# Designing a minibinder for a hypersensitive response-inducing protein

The target is a hypersensitive response-inducing protein from Sordariomycetes fungi, or possibly one domain of it.

Target sequence: MQFSAAILAVAAASMASAEAVFKISGFSASCIPHSAQCVYEFGALKPGTMQTEPQPCRAQVVGTDGTLPEIAQGTCGDSTSLSFTVTKADGGLVFAINERFTPSSVQTSKHTIPAAELEMQQTGASSQQVYKGPAAFDTEF

Starting binder, 83 residues: SREKIARLLAESFRMIAENREDLSEKQIMNFESNLNSIRRYFEENPDASEELQKQVVRFLEEYSALIRRRIRAGRAARAAAAQ

The predicted pose of the binder on its target:
Amino acid sequence: MQFSAAILAVAAASMASAEAVFKISGFSASCIPHSAQCVYEFGALKPGTMQTEPQPCRAQVVGTDGTLPEIAQGTCGDSTSLSFTVTKADGGLVFAINERFTPSSVQTSKHTIPAAELEMQQTGASSQQVYKGPAAFDTEF
Amino acid sequence: SREKIARLLAESFRMIAENREDLSEKQIMNFESNLNSIRRYFEENPDASEELQKQVVRFLEEYSALIRRRIRAGRAARAAAAQ
């Protein structure tokens, strides 16, 4: 039972890697000490394309309580087809990349950031949340 | 071109149908939903611009590569589990 589950977990990890819709790199997210501002930044690369450099994506917004805020529509440079969202869930965040492929159709793929990868830091009287997880991860259906 | 879009759609649907054992139900639903959305869009928009058609061709070529990658991974996972 345990041995079979371990084998399936290895196979699932391999399939999860092959299931990447986008490869996210350089992911950073933090609320700035002594500021109302929080910033998300990362690069997005679509596997199997001629793309050699990740598309830069960024959102800078006002956070009201020092925690990383939700993002309704984050931008990816001047791309008209690529955007991202961030929603709060279970003390963590759900990150999603959205690719518009017809005027009426969008492909969405996600990665869940667990609460354990978010850290509240104290800087003097300022308390702010910082992302401490892997800088690289994949999105999946 | 509209003919290339139709051909790529047919090839993608055939690839999924012929390799269902290597894909999960969720993967199949996602792939077919997006492929059907493309087919439906062009049925409803016969005057779609040439630029949009080129954009969709590029997306379908990339999507076909994704489908093939997922099929290969599923086949490899089944082969590994059989050992």
């Amino acid at each position: 039972m345990q041995f079979s589950a371990a084998i399936l977990a290895v196979a699932a990890a391999s399939m999860a890697s092959a299931e990447a819709v986008f490869k996210i790199s350089g992911f950073s997210a933090s609320c700035i000490p002594h500021s109302a501002q929080c910033v998300y930044e990362f690069g997005a690369l679509k596997p199997g394309t001629m793309q050699t450099e990740p598309q830069p994506c960024r959102a800078q917004v006002v956070g009201t309580d020092g925690t990383l805020p939700e993002i309704a529509q984050g931008t990816c440079g001047d791309s008209t087809s690529l955007s991202f969202t961030v929603t709060k869930a279970d003390g963590g965040l759900v990150f999603a990349i959205n690719e518009r492929f017809t005027p009426s159709s969008v492909q969405t793929s996600k990665h869940t950031i667990p609460a354990a990868e978010l850290e509240m830091q104290q800087t003097g009287a300022s308390s702010q949340q910082v992302y401490k997880g892997p800088a690289a991860f994949d999105t999946e259906f | 071109s509209r003919e290339k879009i139709a051909r790529l759609l047919a090839e993608s649907f055939r690839m999924i149908a012929e390799n269902r054992e290597d894909l999960s139900e969720k993967q199949i639903m996602n792939f077919e939903s997006n492929l059907n959305s493309i087919r439906r869009y062009f049925e409803e928009n016969p005057d779609a611009s040439e630029e949009l058609q080129k954009q969709v061709v590029r997306f379908l070529e990339e999507y076909s590569a994704l489908i093939r990658r997922r099929i290969r991974a599923g086949r490899a996972a089944r082969a590994a589990a059989a050992q």

The site includes the target's strand residues E99 to T102 and S105 to T108, the turn between them, S17 to V21, and K46, P47, T49, S81 and F141. Structures and outcomes alike are computed, with no laboratory measurement behind them. Each design mutates the best binder so far, called the parent, and is compared with it.

## V to W at position 56

What does a large ring do here in binder helix 3? The modelled interface deteriorates sharply. V56 only grazes target F101 and T102, and W may need more room than is available. The design has no reliable pose.

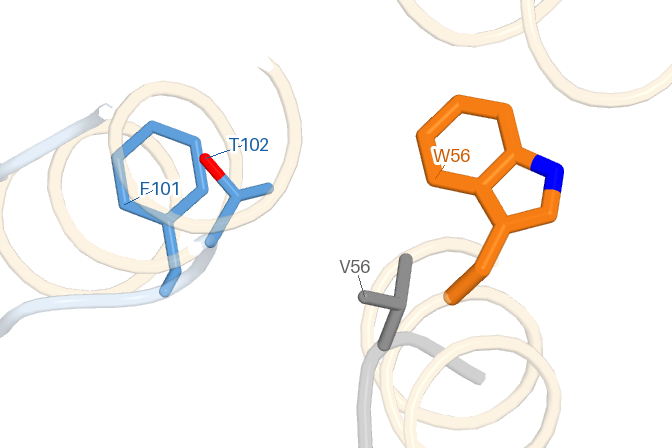
V to W at position 56, overlaid on the parent's pose near target F101 and T102, with the old side chain gray, the new one orange and target residues blue. Throughout, dashed lines are the polar contacts of just the one model drawn; a bond that most other predictions lack is treated as absent in the text.

## L to F at position 52

How does an aromatic side chain compare with L in helix 3? Computed binding goes far down. L52 rests against target P103, whereas F yields no dependable pose. Greasiness alone seems insufficient here.

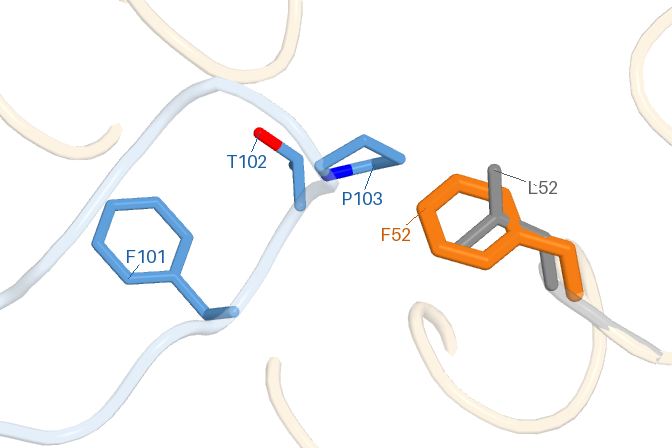
L to F at position 52, overlaid on the parent's pose beside target F101, T102 and P103.

## A to G at position 65

What follows from removing a methyl group in helix 3? The predicted effect is positive, and this design becomes the parent. Neither residue steadily touches the target, and binder R69 loses a hydrogen bond to the backbone of target A20, so the contacts do not explain the gain.

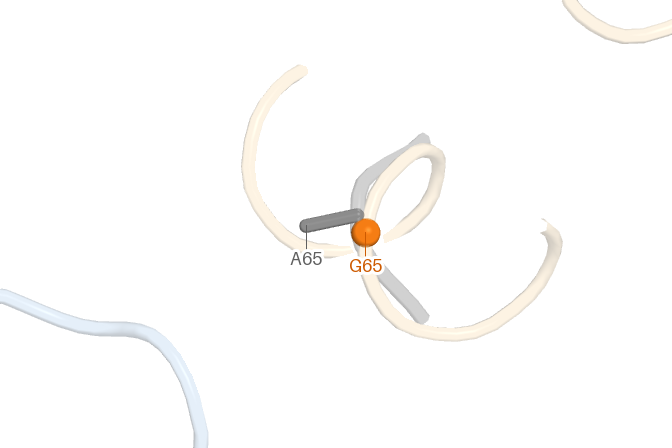
A to G at position 65, with no target residue close enough to draw.

## F to D at position 59, R to K at 69, A to F at 73

How does helix 3 take these three mutations? The predicted effect is strongly negative, with no trustworthy pose. In the parent, F59 lies against target E99 and F101, while R69 and A73 only brush the region around target A18. D59 could repel E99, but no single mutation is isolated.

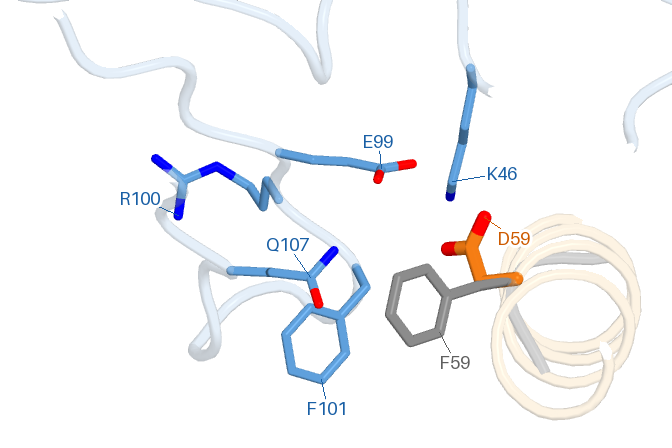
F to D at position 59, overlaid on the parent's pose among target K46, E99 and F101.

## Q to K at position 27

What does a positive charge do here in helix 2? It is expected to reduce affinity greatly. The binder adopts a different pose, yet neither Q27 nor K27 holds a steady target contact, leaving the cause unclear.

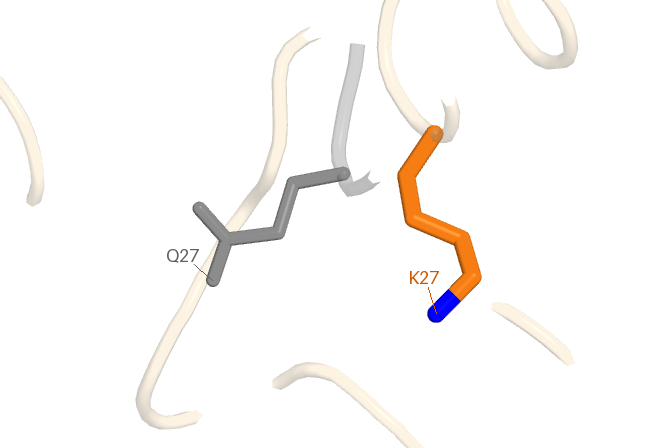
Q to K at position 27, the parent overlaid on the new pose, with no target residue in range.

## N to I at position 30, R to W at 70, A to Y at 73

How do bulkier, less polar residues fare in helices 2 and 3? Computed binding drops steeply, and the pose shifts. I30 touches target F141 as N30 did, and Y73 makes no lasting contact. W70 still meets target E19 but lacks R70's contact with F141 and its hydrogen bonds to the A18 and E19 backbone. Those losses may contribute.

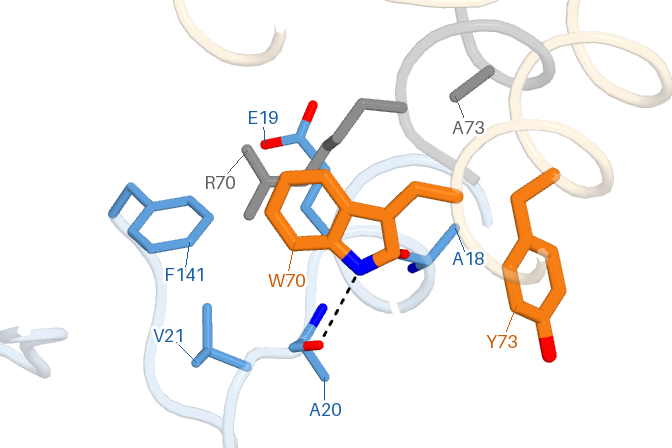
R to W at position 70 and A to Y at 73, near target A18 to V21 and F141.

## F to K at position 31, L to Q at 52, R to I at 69

What comes of this exchange of polar and nonpolar residues? The modelled interface deteriorates severely, and no convincing pose emerges. Binder F31 covers target F141 in the parent, L52 meets P103, and R69 makes only glancing contacts. Losing two hydrophobic contacts is a plausible cause, though the mutations cannot be separated.

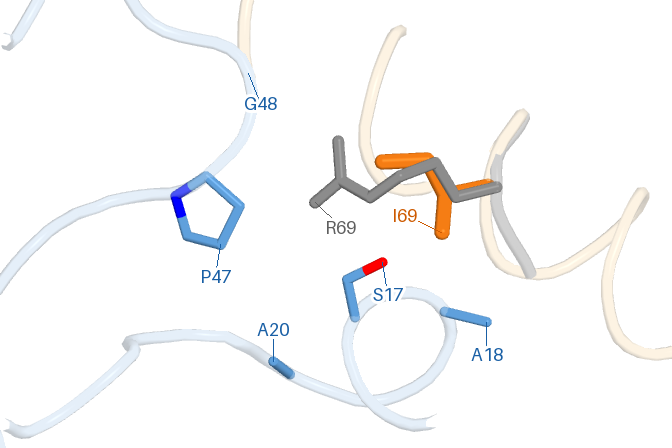
R to I at position 69, overlaid on the parent's pose near target S17, A18, A20 and P47.

## Y to Q at position 41

What if an amide replaces this ring in helix 2? The predicted effect is very negative. Y41 sits against target T102 and P103, while Q41, in a different pose, merely skims T49 and M50. The ring may help hold the binder on the turn.

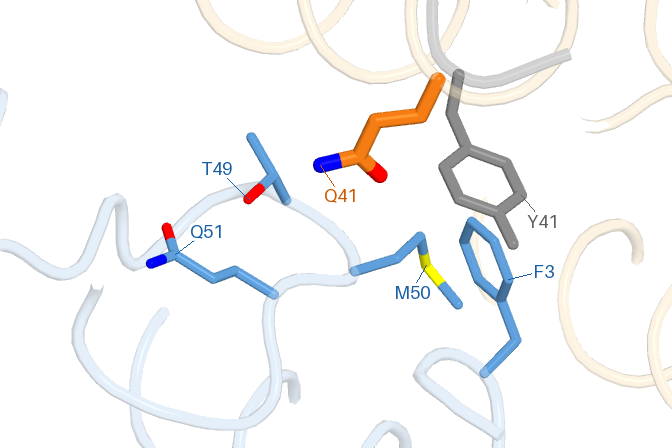
Y to Q at position 41, the parent overlaid on the new pose, near target T49, M50 and Q51.

## E to R at position 62

What does charge reversal do here in helix 3? Computed binding goes down. E62 touches target T49 and forms a salt bridge with K46, while R62 has no steady contact and the pose changes. Pairing with K46 apparently outweighs the nearby like charge of target E99.

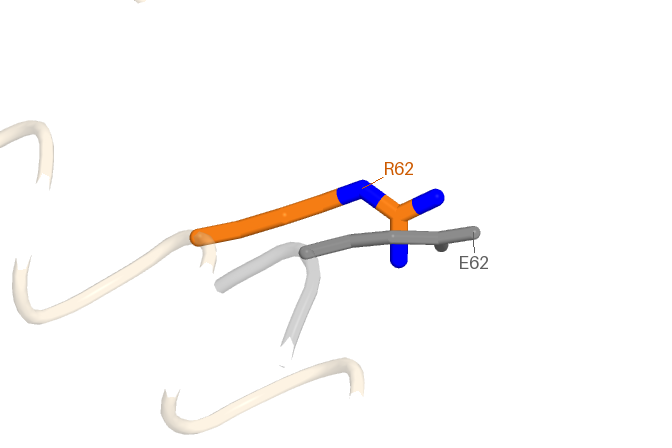
E to R at position 62, the parent overlaid on the new pose, with no target residue nearby.

## Y to E at position 41

How does an acid behave at this helix 2 position? It is expected to reduce affinity substantially, and no reliable pose remains. Like Q, E probably cannot replace the broad surface that Y41 offers target T102 and P103.

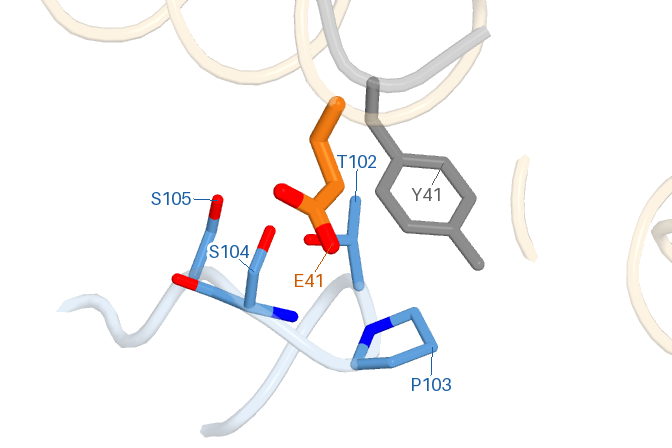
Y to E at position 41, overlaid on the parent's pose beside target T102 to S105.

## I to L at position 38

Does swapping isomers in helix 2 matter? The modelled interface deteriorates markedly. I38 nestles against target F101, but L cannot be placed with confidence. The two differ in branching, which suggests a shape-sensitive fit.

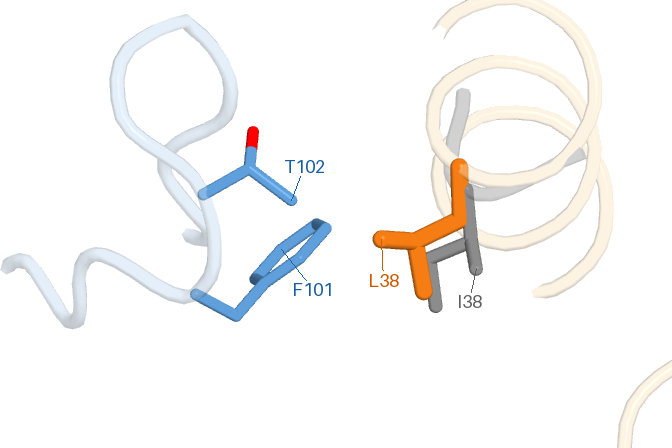
I to L at position 38, beside target F101 and T102.

## S to T at position 37, Y to P at 63, R to E at 69

How do these mutations across helices 2 and 3 combine? The predicted effect is negative. In a new pose, T37 hydrogen-bonds to target K46 and E99, replacing S37's contact with F101. The light contacts of binder Y63 and R69 disappear. Proline may disturb helix 3, but its share is unknown.

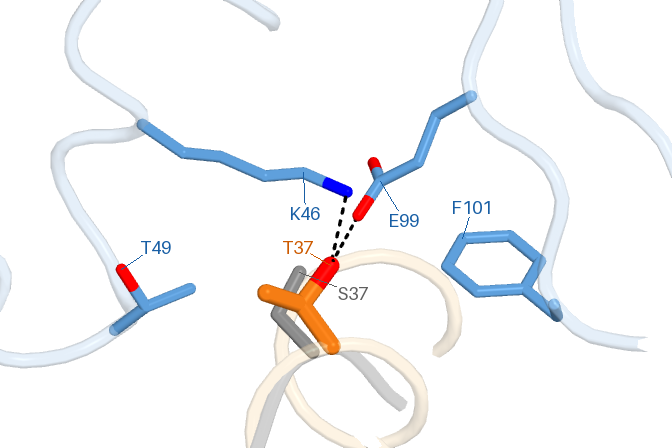
S to T at position 37, the parent overlaid on the new pose, with target K46, T49, E99 and F101.

## F to K at position 59

What happens when a positive charge replaces this helix 3 ring? The modelled interface improves, giving a new parent. Like F59, K59 lies against target F101, but it also forms a salt bridge with E99 and a hydrogen bond to S81. Its long chain and charged tip seem to suit this mixed surface, despite target K46 nearby. Helix 2 gains contacts with target S104 and Q107, while binder R70 loses touch with F141.

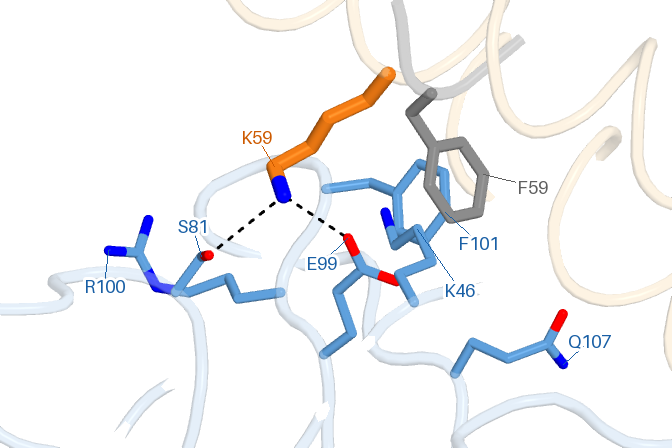
F to K at position 59, among target K46, S81, E99 and F101.

## K to E at position 59

And the opposite charge at the same place? Computed binding falls heavily, with no dependable pose. An acid cannot keep K59's salt bridge to target E99 and would likely repel it, as proposed for D59.

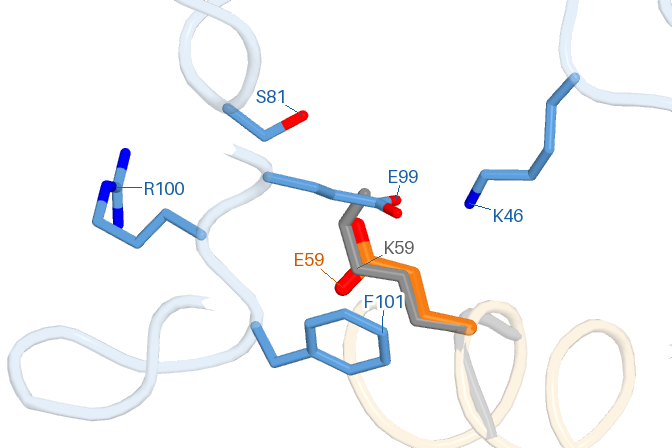
K to E at position 59, overlaid on the parent's pose near target K46, S81, E99 and F101.

## L to P at position 52, E to D at 62, R to V at 69

What do three smaller residues do in helix 3? Together they are expected to reduce affinity greatly. P52 loses target P103, and D62 keeps T49 but not the K46 salt bridge, perhaps for lack of reach. V69 gives up R69's hydrogen bond to the target A20 backbone, which is present in this parent. New contacts with target E19, V21 and R100 evidently do not compensate.

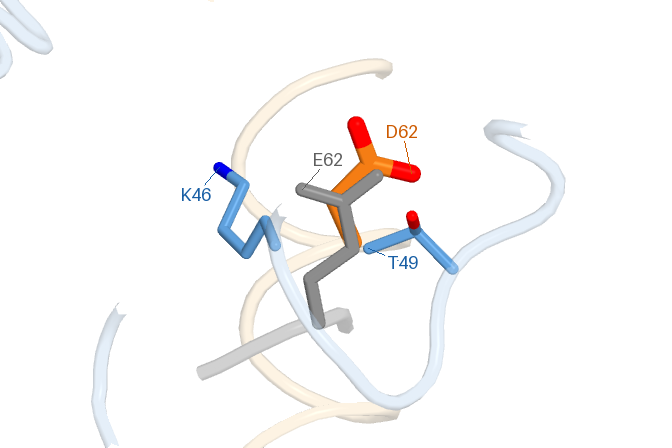
E to D at position 62, beside target K46 and T49.

## I to V at position 5, Q to K at 27, R to F at 70

How does one mutation in each helix play out? The combination is expected to enhance affinity and becomes the parent. Position 5 has no steady target contact with either residue. K27 turns Q27's faint contacts into a salt bridge with target E19 and packing against F141. F70 trades R70's backbone hydrogen bonds for broader packing across target A18 to V21 and F141.

No mutation can claim the gain alone. K27 by itself fared poorly in an earlier parent, and aromatic W70 belonged to a losing design, so context appears to matter.

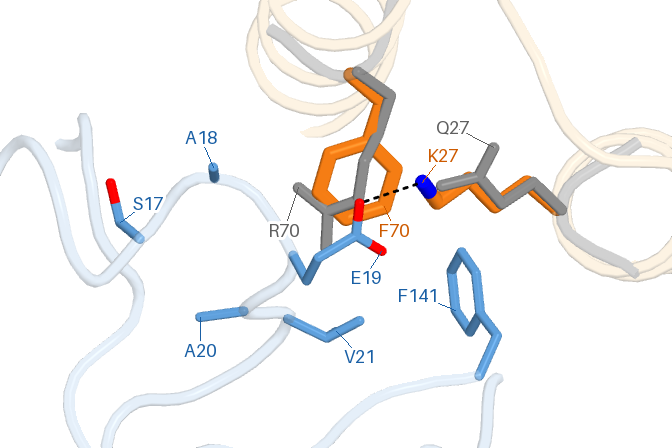
R to F at position 70 and Q to K at 27, with target S17 to V21 and F141.

## Y to L at position 41

How does an aliphatic residue compare with the ring here? The predicted effect is strongly negative. L41 scarcely reaches target T102 and no longer meets P103. The pose shifts, binder K26 loses target F141, and the salt bridge from binder K27 to target E19 breaks. As with Q and E, the missing ring is the likely cause.

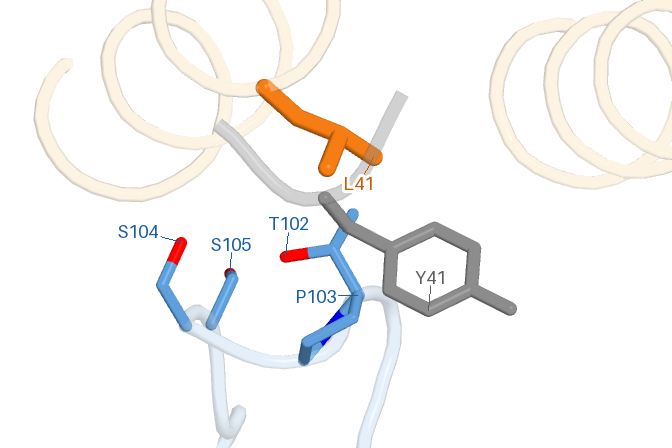
Y to L at position 41, beside target T102 to S105.

## The resulting design

The best design carries five mutations: I to V at position 5, Q to K at 27, F to K at 59, A to G at 65 and R to F at 70. Its interface is confidently modelled, and its predicted binding is far better than the starting binder's.

Final sequence: SREKVARLLAESFRMIAENREDLSEKKIMNFESNLNSIRRYFEENPDASEELQKQVVRKLEEYSGLIRRFIRAGRAARAAAAQ

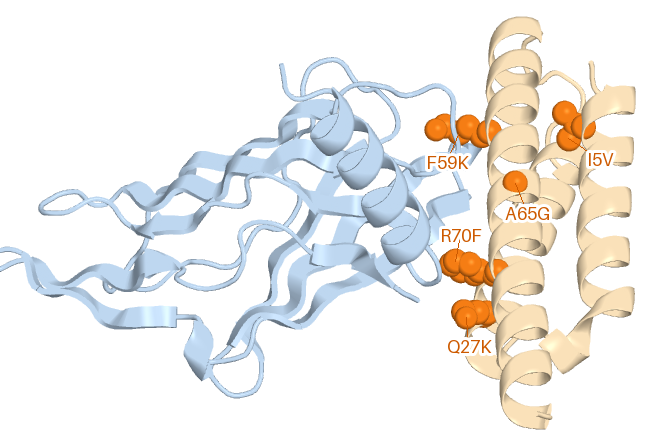
The final complex, with the target pale blue, the binder pale orange and side chains that differ from the start as orange spheres.

## What this target wants

The predictions favor closely fitted packing on target F101 to P103, supplied by binder I38, Y41 and L52, with a modest side chain such as V at 56. They also favor matched charges: binder K59 facing target E99, and binder E62 facing target K46.

Around target S17 to V21 and F141, the favored design combines packing from binder F31 and F70, a salt bridge from K27, and hydrogen bonds from K26 and R69 to the target backbone. Evidence for these individual choices is less direct.

The predictions argue against an acid at binder position 59, R at 62, losing the ring at 41, and larger residues at 52 or 56. Even I to L at position 38 is disfavored.